The target is a TonB C-terminal domain-containing protein from Sphingobacteriaceae. Its site centres on an exposed strand edge, flanked by further strands, loops and a hydrophobic patch of helix, and a 73-residue minibinder pairs its third strand with that edge. All structures and changes in binding here are computed, and none is measured.

Target sequence: MKRILLTLSFFGMVMASKAQKIDTVYFDSKWVKTDKANKHYYRVIKEDTDHKSFFIKDFYNTGAIQMEGTYSSLNPDIKNGNFVWFYPDGKKKMESVFKQNEMIKVAEWDESGELKKGPDVVKVTNSITGEKGMAFIERAPSYKGGISALMEFISKNTKYPRELEKEGVTGKVVVRFTVTKDGDVIDPQVINSVHPLLDAEAVRVVKLMKKWEPGKQDGKFIDVKFTLPFNFN

Starting binder: MKKKSLYIVELLKKKSEIITIYLKDKEELEKFEKELEKLAKENEDAKRLLKAVQDLLENGDDGEAYYMLFYIN

Predicted starting complex, target first:
Amino acid sequence: MKRILLTLSFFGMVMASKAQKIDTVYFDSKWVKTDKANKHYYRVIKEDTDHKSFFIKDFYNTGAIQMEGTYSSLNPDIKNGNFVWFYPDGKKKMESVFKQNEMIKVAEWDESGELKKGPDVVKVTNSITGEKGMAFIERAPSYKGGISALMEFISKNTKYPRELEKEGVTGKVVVRFTVTKDGDVIDPQVINSVHPLLDAEAVRVVKLMKKWEPGKQDGKFIDVKFTLPFNFN
Amino acid sequence: MKKKSLYIVELLKKKSEIITIYLKDKEELEKFEKELEKLAKENEDAKRLLKAVQDLLENGDDGEAYYMLFYIN
């Protein structure tokens, strides 16, 4: 499982198995179409005719990747899907998700690979409601190693109580806890109960958690109340 | 400067897809609740998320930041 908290999709675009047509277009430094001899950038276009989509890779004149993303149309240009931009040295610069040209998520990094500091001010479209808004959050709290490490920790440390093995009780216990501005986990509370013994096990696992990376907003570390389900099957 | 409430919903979909939803205030959380009501009729994961959202609308403290991580199929 690959993901970055507060950041967008990380899958590069590959359409070689289904590619019907590959075109190359050259651009000058102002992104105006030009010939190969005067190029500052070039674009490789792979059309997936089965899904009516275009997988685009842009390159610096050096051949280093500059951007990759998915378009639903190229005349007019309509961005739809995951986009990644790169610095000339190949380090990730920006990730975004577009829905029909509307930027709904964004993350940016500096050339050292650090998430840029300060409040992120982005125009976002809520992917569920479709409404546009502004998000002012620098970083959500994260378990060290990210969501993958959190899920692995839960899987390894959550045990079905022996007292319930014959009863076969199943469900998802939902626990809310505070990740403090110092990265500590405090005040676990069950907000969706299944069974007292399952609830107790979920709370026990929360209490075992290692120190988190704290949430940050407006340049300051903040407390965040984190809600997490525990699956008992 | 006034403290802002912030609500972040992160949905884990199959094949490691992640959907992050930013809700800047209680009004947006209320609109999200209404959309969840439609989905919850046929989706048990949406029903659990709806309960968590309804709890925040009823019992959440103003000026706090909330993050909810849910699986959804």
């Amino acid at each position: 499982m690959k993901r970055i908290l507060l950041t967008l999709s990380f899958f590069g675009m590959v359409m070689a198995s289904k590619a019907q047509k590959i075109d190359t277009v050259y651009f000058d430094s102002k992104w105006v179409k030009t010939d190969k001899a005067n190029k500052h950038y070039y674009r490789v276009i792979k059309e997936d005719t089965d899904h009516k989509s275009f997988f685009i890779k842009d390159f610096y004149n050096t051949g280093a990747i500059q951007m990759e993303g998915t378009y639903s149309s190229l005349n007019p240009d309509i961005k739809n899907g995951n986009f990644v931009w790169f610095y000339p040295d190949g380090k990730k610069k920006m990730e975004s998700v577009f829905k029909q040209n509307e930027m709904i998520k964004v993350a940016e990094w500096d050339e050292s690979g650090e998430l840029k500091k300060g409040p992120d001010v982005v125009k976002v479209t809520n992917s569920i409601t479709g409404e546009k808004g502004m998000a002012f959050i620098e970083r959500a709290p994260s378990y060290k190693g990210g969501i993958s490490a959190l899920m692995e920790f839960i899987s390894k440390n959550t045990k079905y109580p022996r007292e319930l093995e014959k009863e076969g009780v199943t469900g998802k216990v939902v626990v809310r806890f505070t990740v403090t501005k110092d990265g500590d986990v405090i005040d676990p509370q069950v907000i969706n109960s299944v069974h007292p013994l399952l609830d107790a096990e979920a709370v026990r696992v929360v209490k075992l958690m290692k120190k988190w990376e704290p949430g940050k907003q407006d340049g300051k570390f903040i407390d965040v109340k984190f809600t997490l389900p525990f699956n008992f099957n | 400067m006034k403290k802002k409430s912030l609500y972040i919903v992160e949905l884990l979909k199959k094949k490691s897809e992640i959907i992050t939803i930013y809700l800047k205030d209680k009004e947006e959380l209320e609109k999200f609740e209404k959309e969840l009501e439609k989905l919850a009729k046929e989706n048990e994961d949406a029903k659990r998320l709806l309960k968590a959202v309804q709890d925040l609308l009823e019992n959440g403290d103003d000026g706090e930041a909330y993050y909810m991580l849910f699986y959804i199929n």

Each candidate is made from the incumbent, the best design so far, and compared with it. Residues belong to the binder unless marked as the target's.

Q: How would you characterise the effect of Y71L on binding?

A: Strongly unfavourable: predicted binding suffers badly. Y71, on the third strand, rests against target M151 and P229. The variant cannot be placed reliably, perhaps because leucine lacks the ring's reach and flat surface.

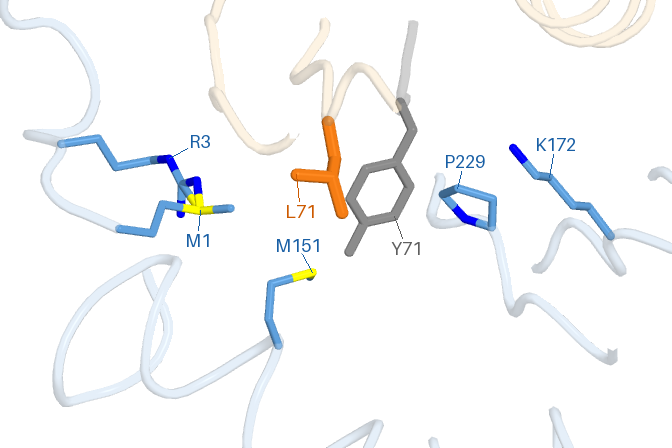
Y71L overlaid on the earlier pose, with the old side chain gray, the new one orange and target residues, including M151 and P229, blue. Here and below, any dashes link polar atoms that lie close in one sampled model; only those that persist from model to model count as bonds in the text.

Q: Does the candidate with K15N and A65I retain, exceed or fall short of the incumbent's binding?

A: It far exceeds it in the prediction and becomes the incumbent. Loop position 15 makes no lasting contact either way. On the third strand, I65 keeps alanine's contact with target V224 and backbone hydrogen bond to target K225, plausibly filling the space better. The binder also shifts, adding contacts such as Y22 with target F136. Neither mutation can be credited alone.

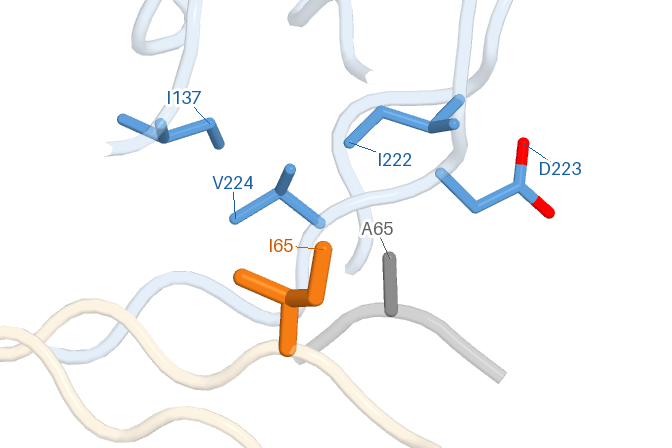
A65I with target I137, I222, D223 and V224.

Q: Do A52Y and M68N make the binder stick better?

A: No, predicted binding is far worse. A52, on the second helix, grazes target R176 and I191, while third-strand M68 lies against target T227. No dependable pose remains; tyrosine may crowd the interface, or the shorter, polar asparagine may pack poorly.

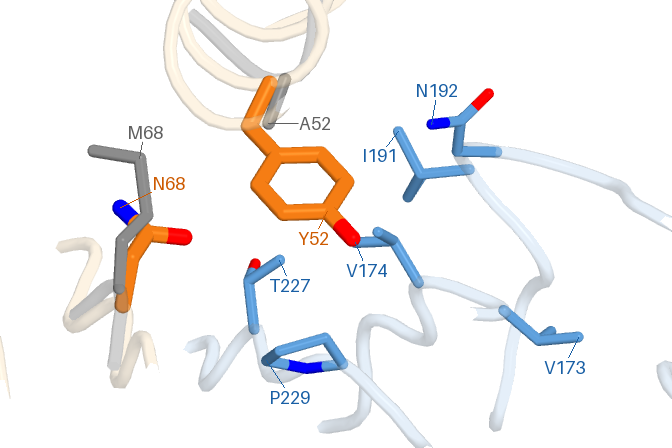
A52Y and M68N overlaid on the earlier pose, near target I191 and T227.

Q: What verdict would you give M68Y?

A: Unfavourable; modelled binding drops sharply, and the placement becomes uncertain. Flexible methionine may fit against target T227 in a way that a rigid ring cannot.

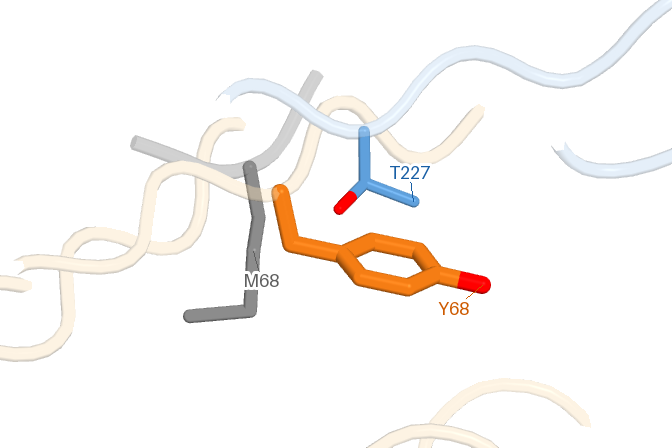
M68Y beside target T227.

Q: What effect do I19M and I65M have?

A: An unfavourable one: predicted binding suffers. Second-strand position 19 keeps target L6 but loses target V14. M65 adds target I222 to the existing contacts, yet I8 loses target I137, and Y22 loses target L5 and F136. Branched isoleucine may brace one or both strands better.

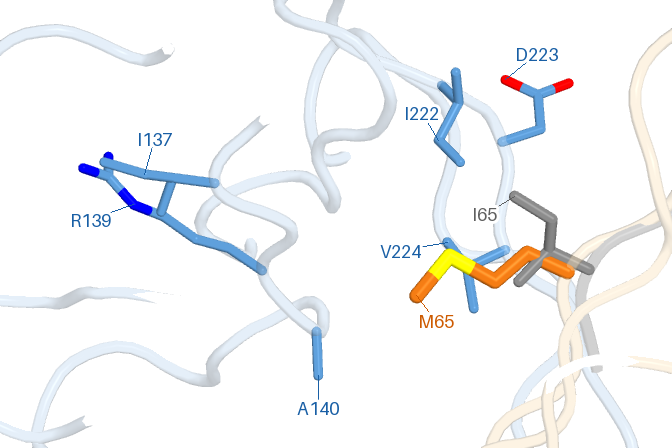
I65M with target I137, I222 and V224.

Q: With E10V and N15Q, does the binder match, beat or trail the incumbent?

A: It is predicted to trail far behind, with no reliable pose. Valine removes the salt bridge from first-strand E10 to target R3, whereas N15 has no regular partner to lose. That casts suspicion on E10V without isolating it.

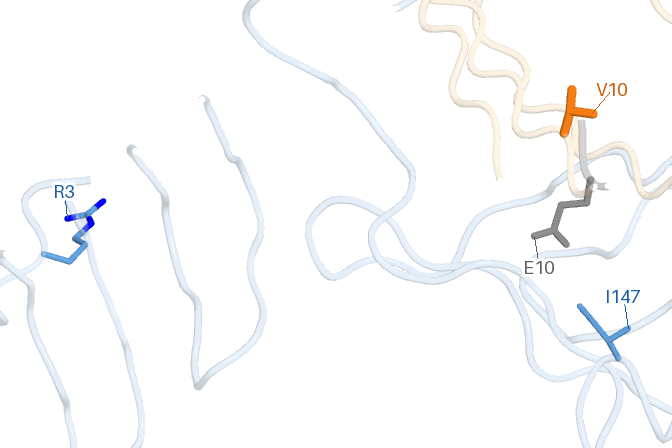
E10V with target R3 and I147.

Q: In your view, does S16I tighten binding?

A: No, computed binding is much worse, and no convincing pose emerges. S16, on the second strand, forms a backbone hydrogen bond with target K2. Isoleucine could in principle do the same, so this contact does not explain the loss.

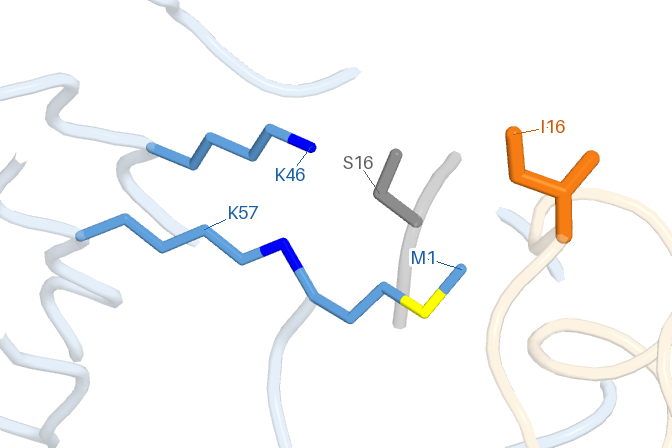
S16I overlaid on the earlier pose, near target M1, K46 and K57.

Q: How would you judge L23F with E28R?

A: Neutral; predicted binding is flat, and the incumbent stays. Second-strand position 23 loses target L8, while R28 on the first helix gains a salt bridge to target E131. The binder shifts and gives up its links to target K2, R3 and I4, suggesting that these are dispensable or that gains offset losses.

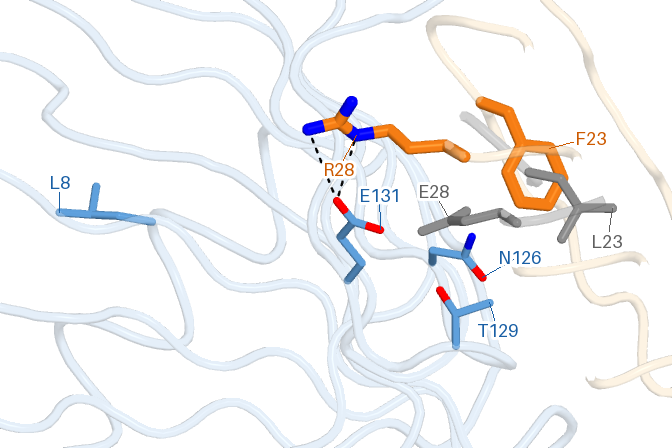
L23F and E28R with target L8 and E131.

Q: How would you describe the effect of R48Y?

A: Favourable: predicted binding improves, and this candidate becomes the incumbent. R48, on the second helix, holds a positive charge close to the likewise positive target K172. Tyrosine still lies against that lysine and also reaches target V174, while K51 gains a hydrogen bond to target N192. Less repulsion and broader packing probably account for the gain.

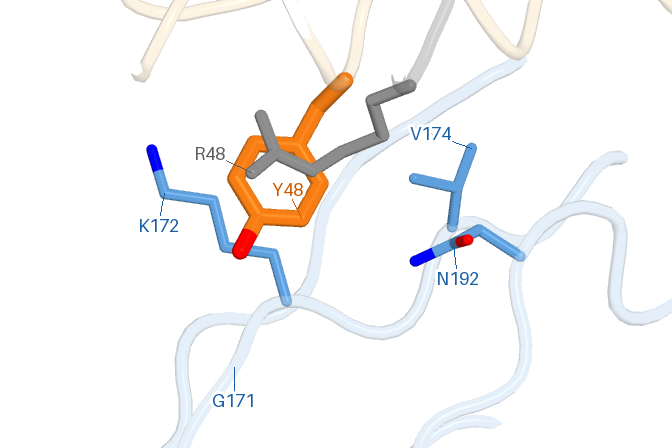
R48Y with target K172, V174 and N192.

Q: Does A52D retain, exceed or fall short of the incumbent's binding?

A: It roughly retains it in the model and is not carried forward. Aspartate gains a salt bridge to target R176 and a hydrogen bond to target T227. However, M68 loses that threonine and L69 loses target I147, so polar gains may be cancelled by poorer packing.

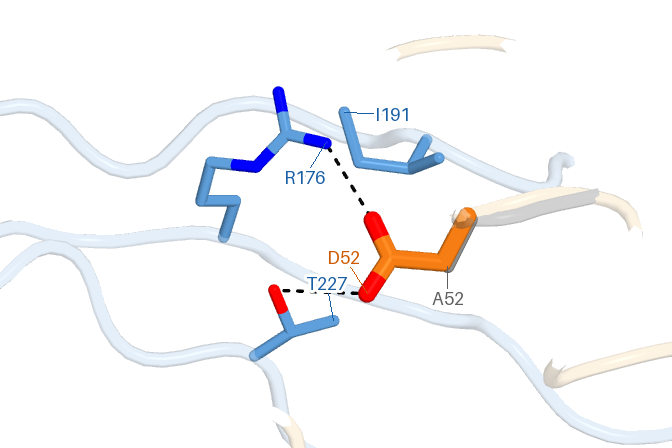
A52D with target R176, I191 and T227, the old binder overlaid on the new pose.

Q: Would Y67F help the binder hold on?

A: No, predicted binding stays about level, so tyrosine remains. Both third-strand rings contact target A140 and F226, with backbone bonds to target K225 and T227 intact. Phenylalanine adds target P141 and V224 without clear benefit. The hydroxyl appears unnecessary.

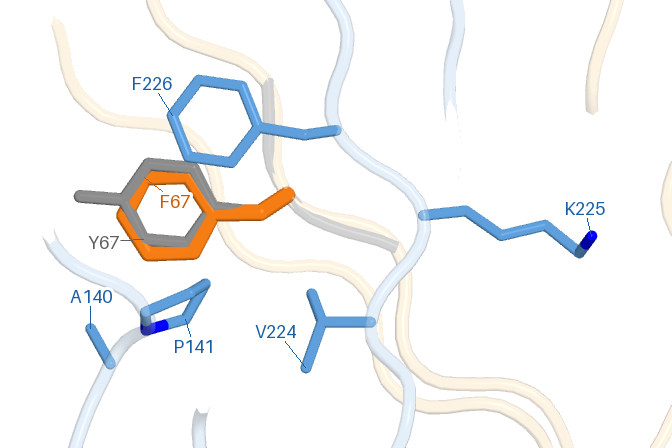
Y67F with target A140, P141, V224 and F226, the old binder overlaid on the new pose.

Q: What is your verdict on L23K with F70R?

A: Unfavourable; expected binding falls steeply, leaving no trustworthy pose. L23 touches target L8, and third-strand F70 sits against target V174, T227 and P229. Both mutations bring charge to largely nonpolar contacts, and either could be responsible.

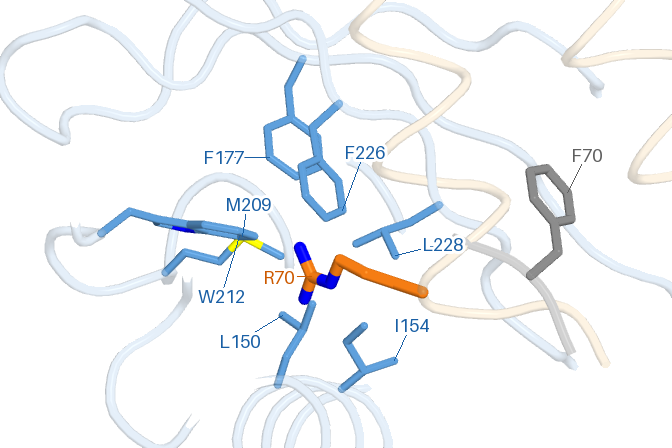
F70R overlaid on the earlier pose, near target F177, F226 and L228.

Q: How do T20Y and E35F affect binding?

A: Favourably: modelled binding improves, and both join the incumbent. In a shifted pose, second-strand position 20 trades backbone bonds with target I4 and L6 for a glancing touch on target V106. First-helix position 35 moves from target F11 to target L115. Phenylalanine should suit a leucine neighbour, but the two contributions cannot be separated.

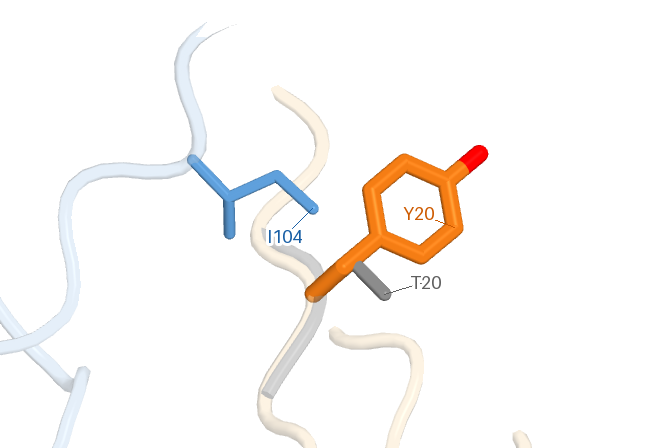
T20Y near target I104, the old binder overlaid on the new pose.

Q: Does K24R with D55I equal, surpass or fall below the incumbent?

A: Its predicted binding falls below. Loop residue R24 gains target G133, while second-helix I55 keeps target I191 but cannot form aspartate's salt bridge to target R176. That loss is a plausible cause, though the binder also moves and Y22 leaves target F136.

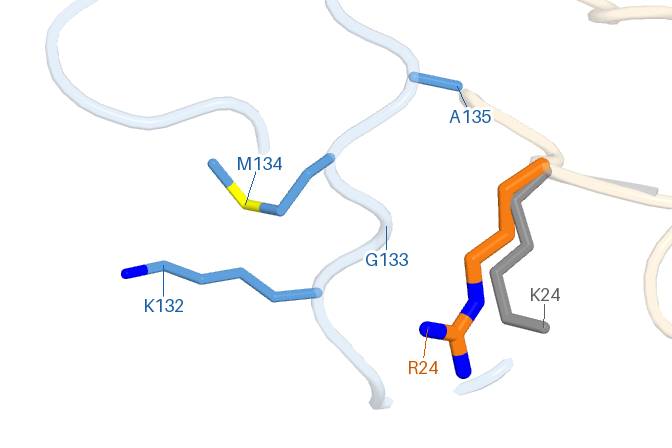
K24R near target G133 and M134, the old binder overlaid on the new pose.

Q: Do you think E28D makes the binder stick better?

A: No, computed binding stays roughly where it was, and the incumbent stands. The pose shifts, but neither acid consistently touches the target, which may be why shortening it matters little.

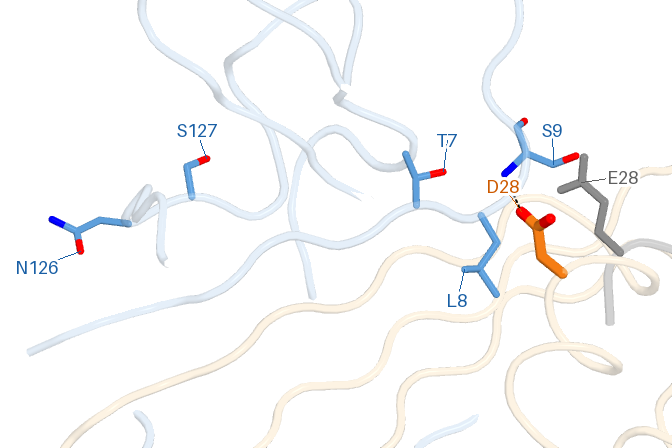
E28D with target L8, N126 and S127.

Q: What verdict does I21V earn?

A: Neutral; predicted binding is flat, and isoleucine stays. This second-strand position brushes target V124 before and target I128 after, while Y20 gains target V122. One methyl group seems to count for little at so marginal a contact.

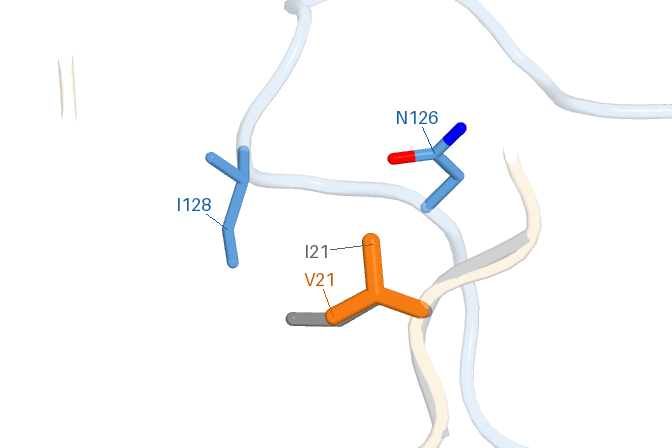
I21V with target N126 and I128, the old binder overlaid on the new pose.

The best design overall carries K15N, T20Y, E35F, R48Y and A65I. It is predicted to bind far better than the start, with a confidently modelled interface.

Final binder: MKKKSLYIVELLKKNSEIIYIYLKDKEELEKFEKFLEKLAKENEDAKYLLKAVQDLLENGDDGEIYYMLFYIN

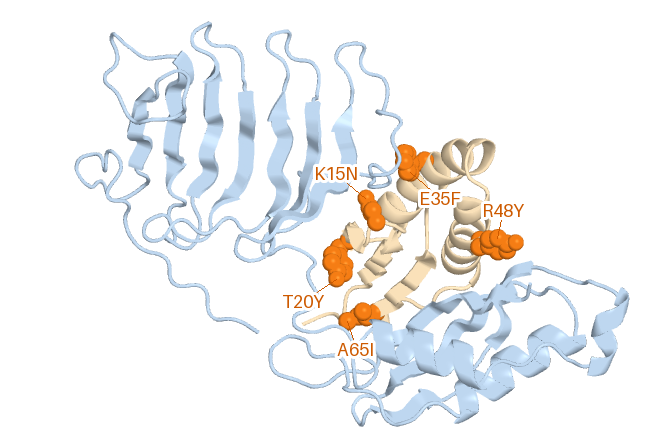
The final complex, with the target pale blue, the binder pale orange and side chains that differ from the start as orange spheres.

The predictions favour a binder whose third strand pairs with target K225 and T227 through the backbone at positions 65, 67 and 69. Its side chains are hydrophobic: isoleucine at 65, tyrosine or phenylalanine at 67, methionine at 68, leucine at 69, and rings at 70 and 71. The preferences for M68 over tyrosine and Y71 over leucine rest on single mutations, whereas support for I65 and F70, and for Y20 and F35 elsewhere, comes only from pairs.

On the second helix, they favour an uncharged aromatic at 48 against target K172 and V174, with acids kept at 45 and 55 opposite target K172 and R176. They disfavour positive charge beside target K172, isoleucine at 16 and, less certainly, bulk at 52 or charge at 70. An added salt bridge need not improve predicted binding when other contacts are lost along the way.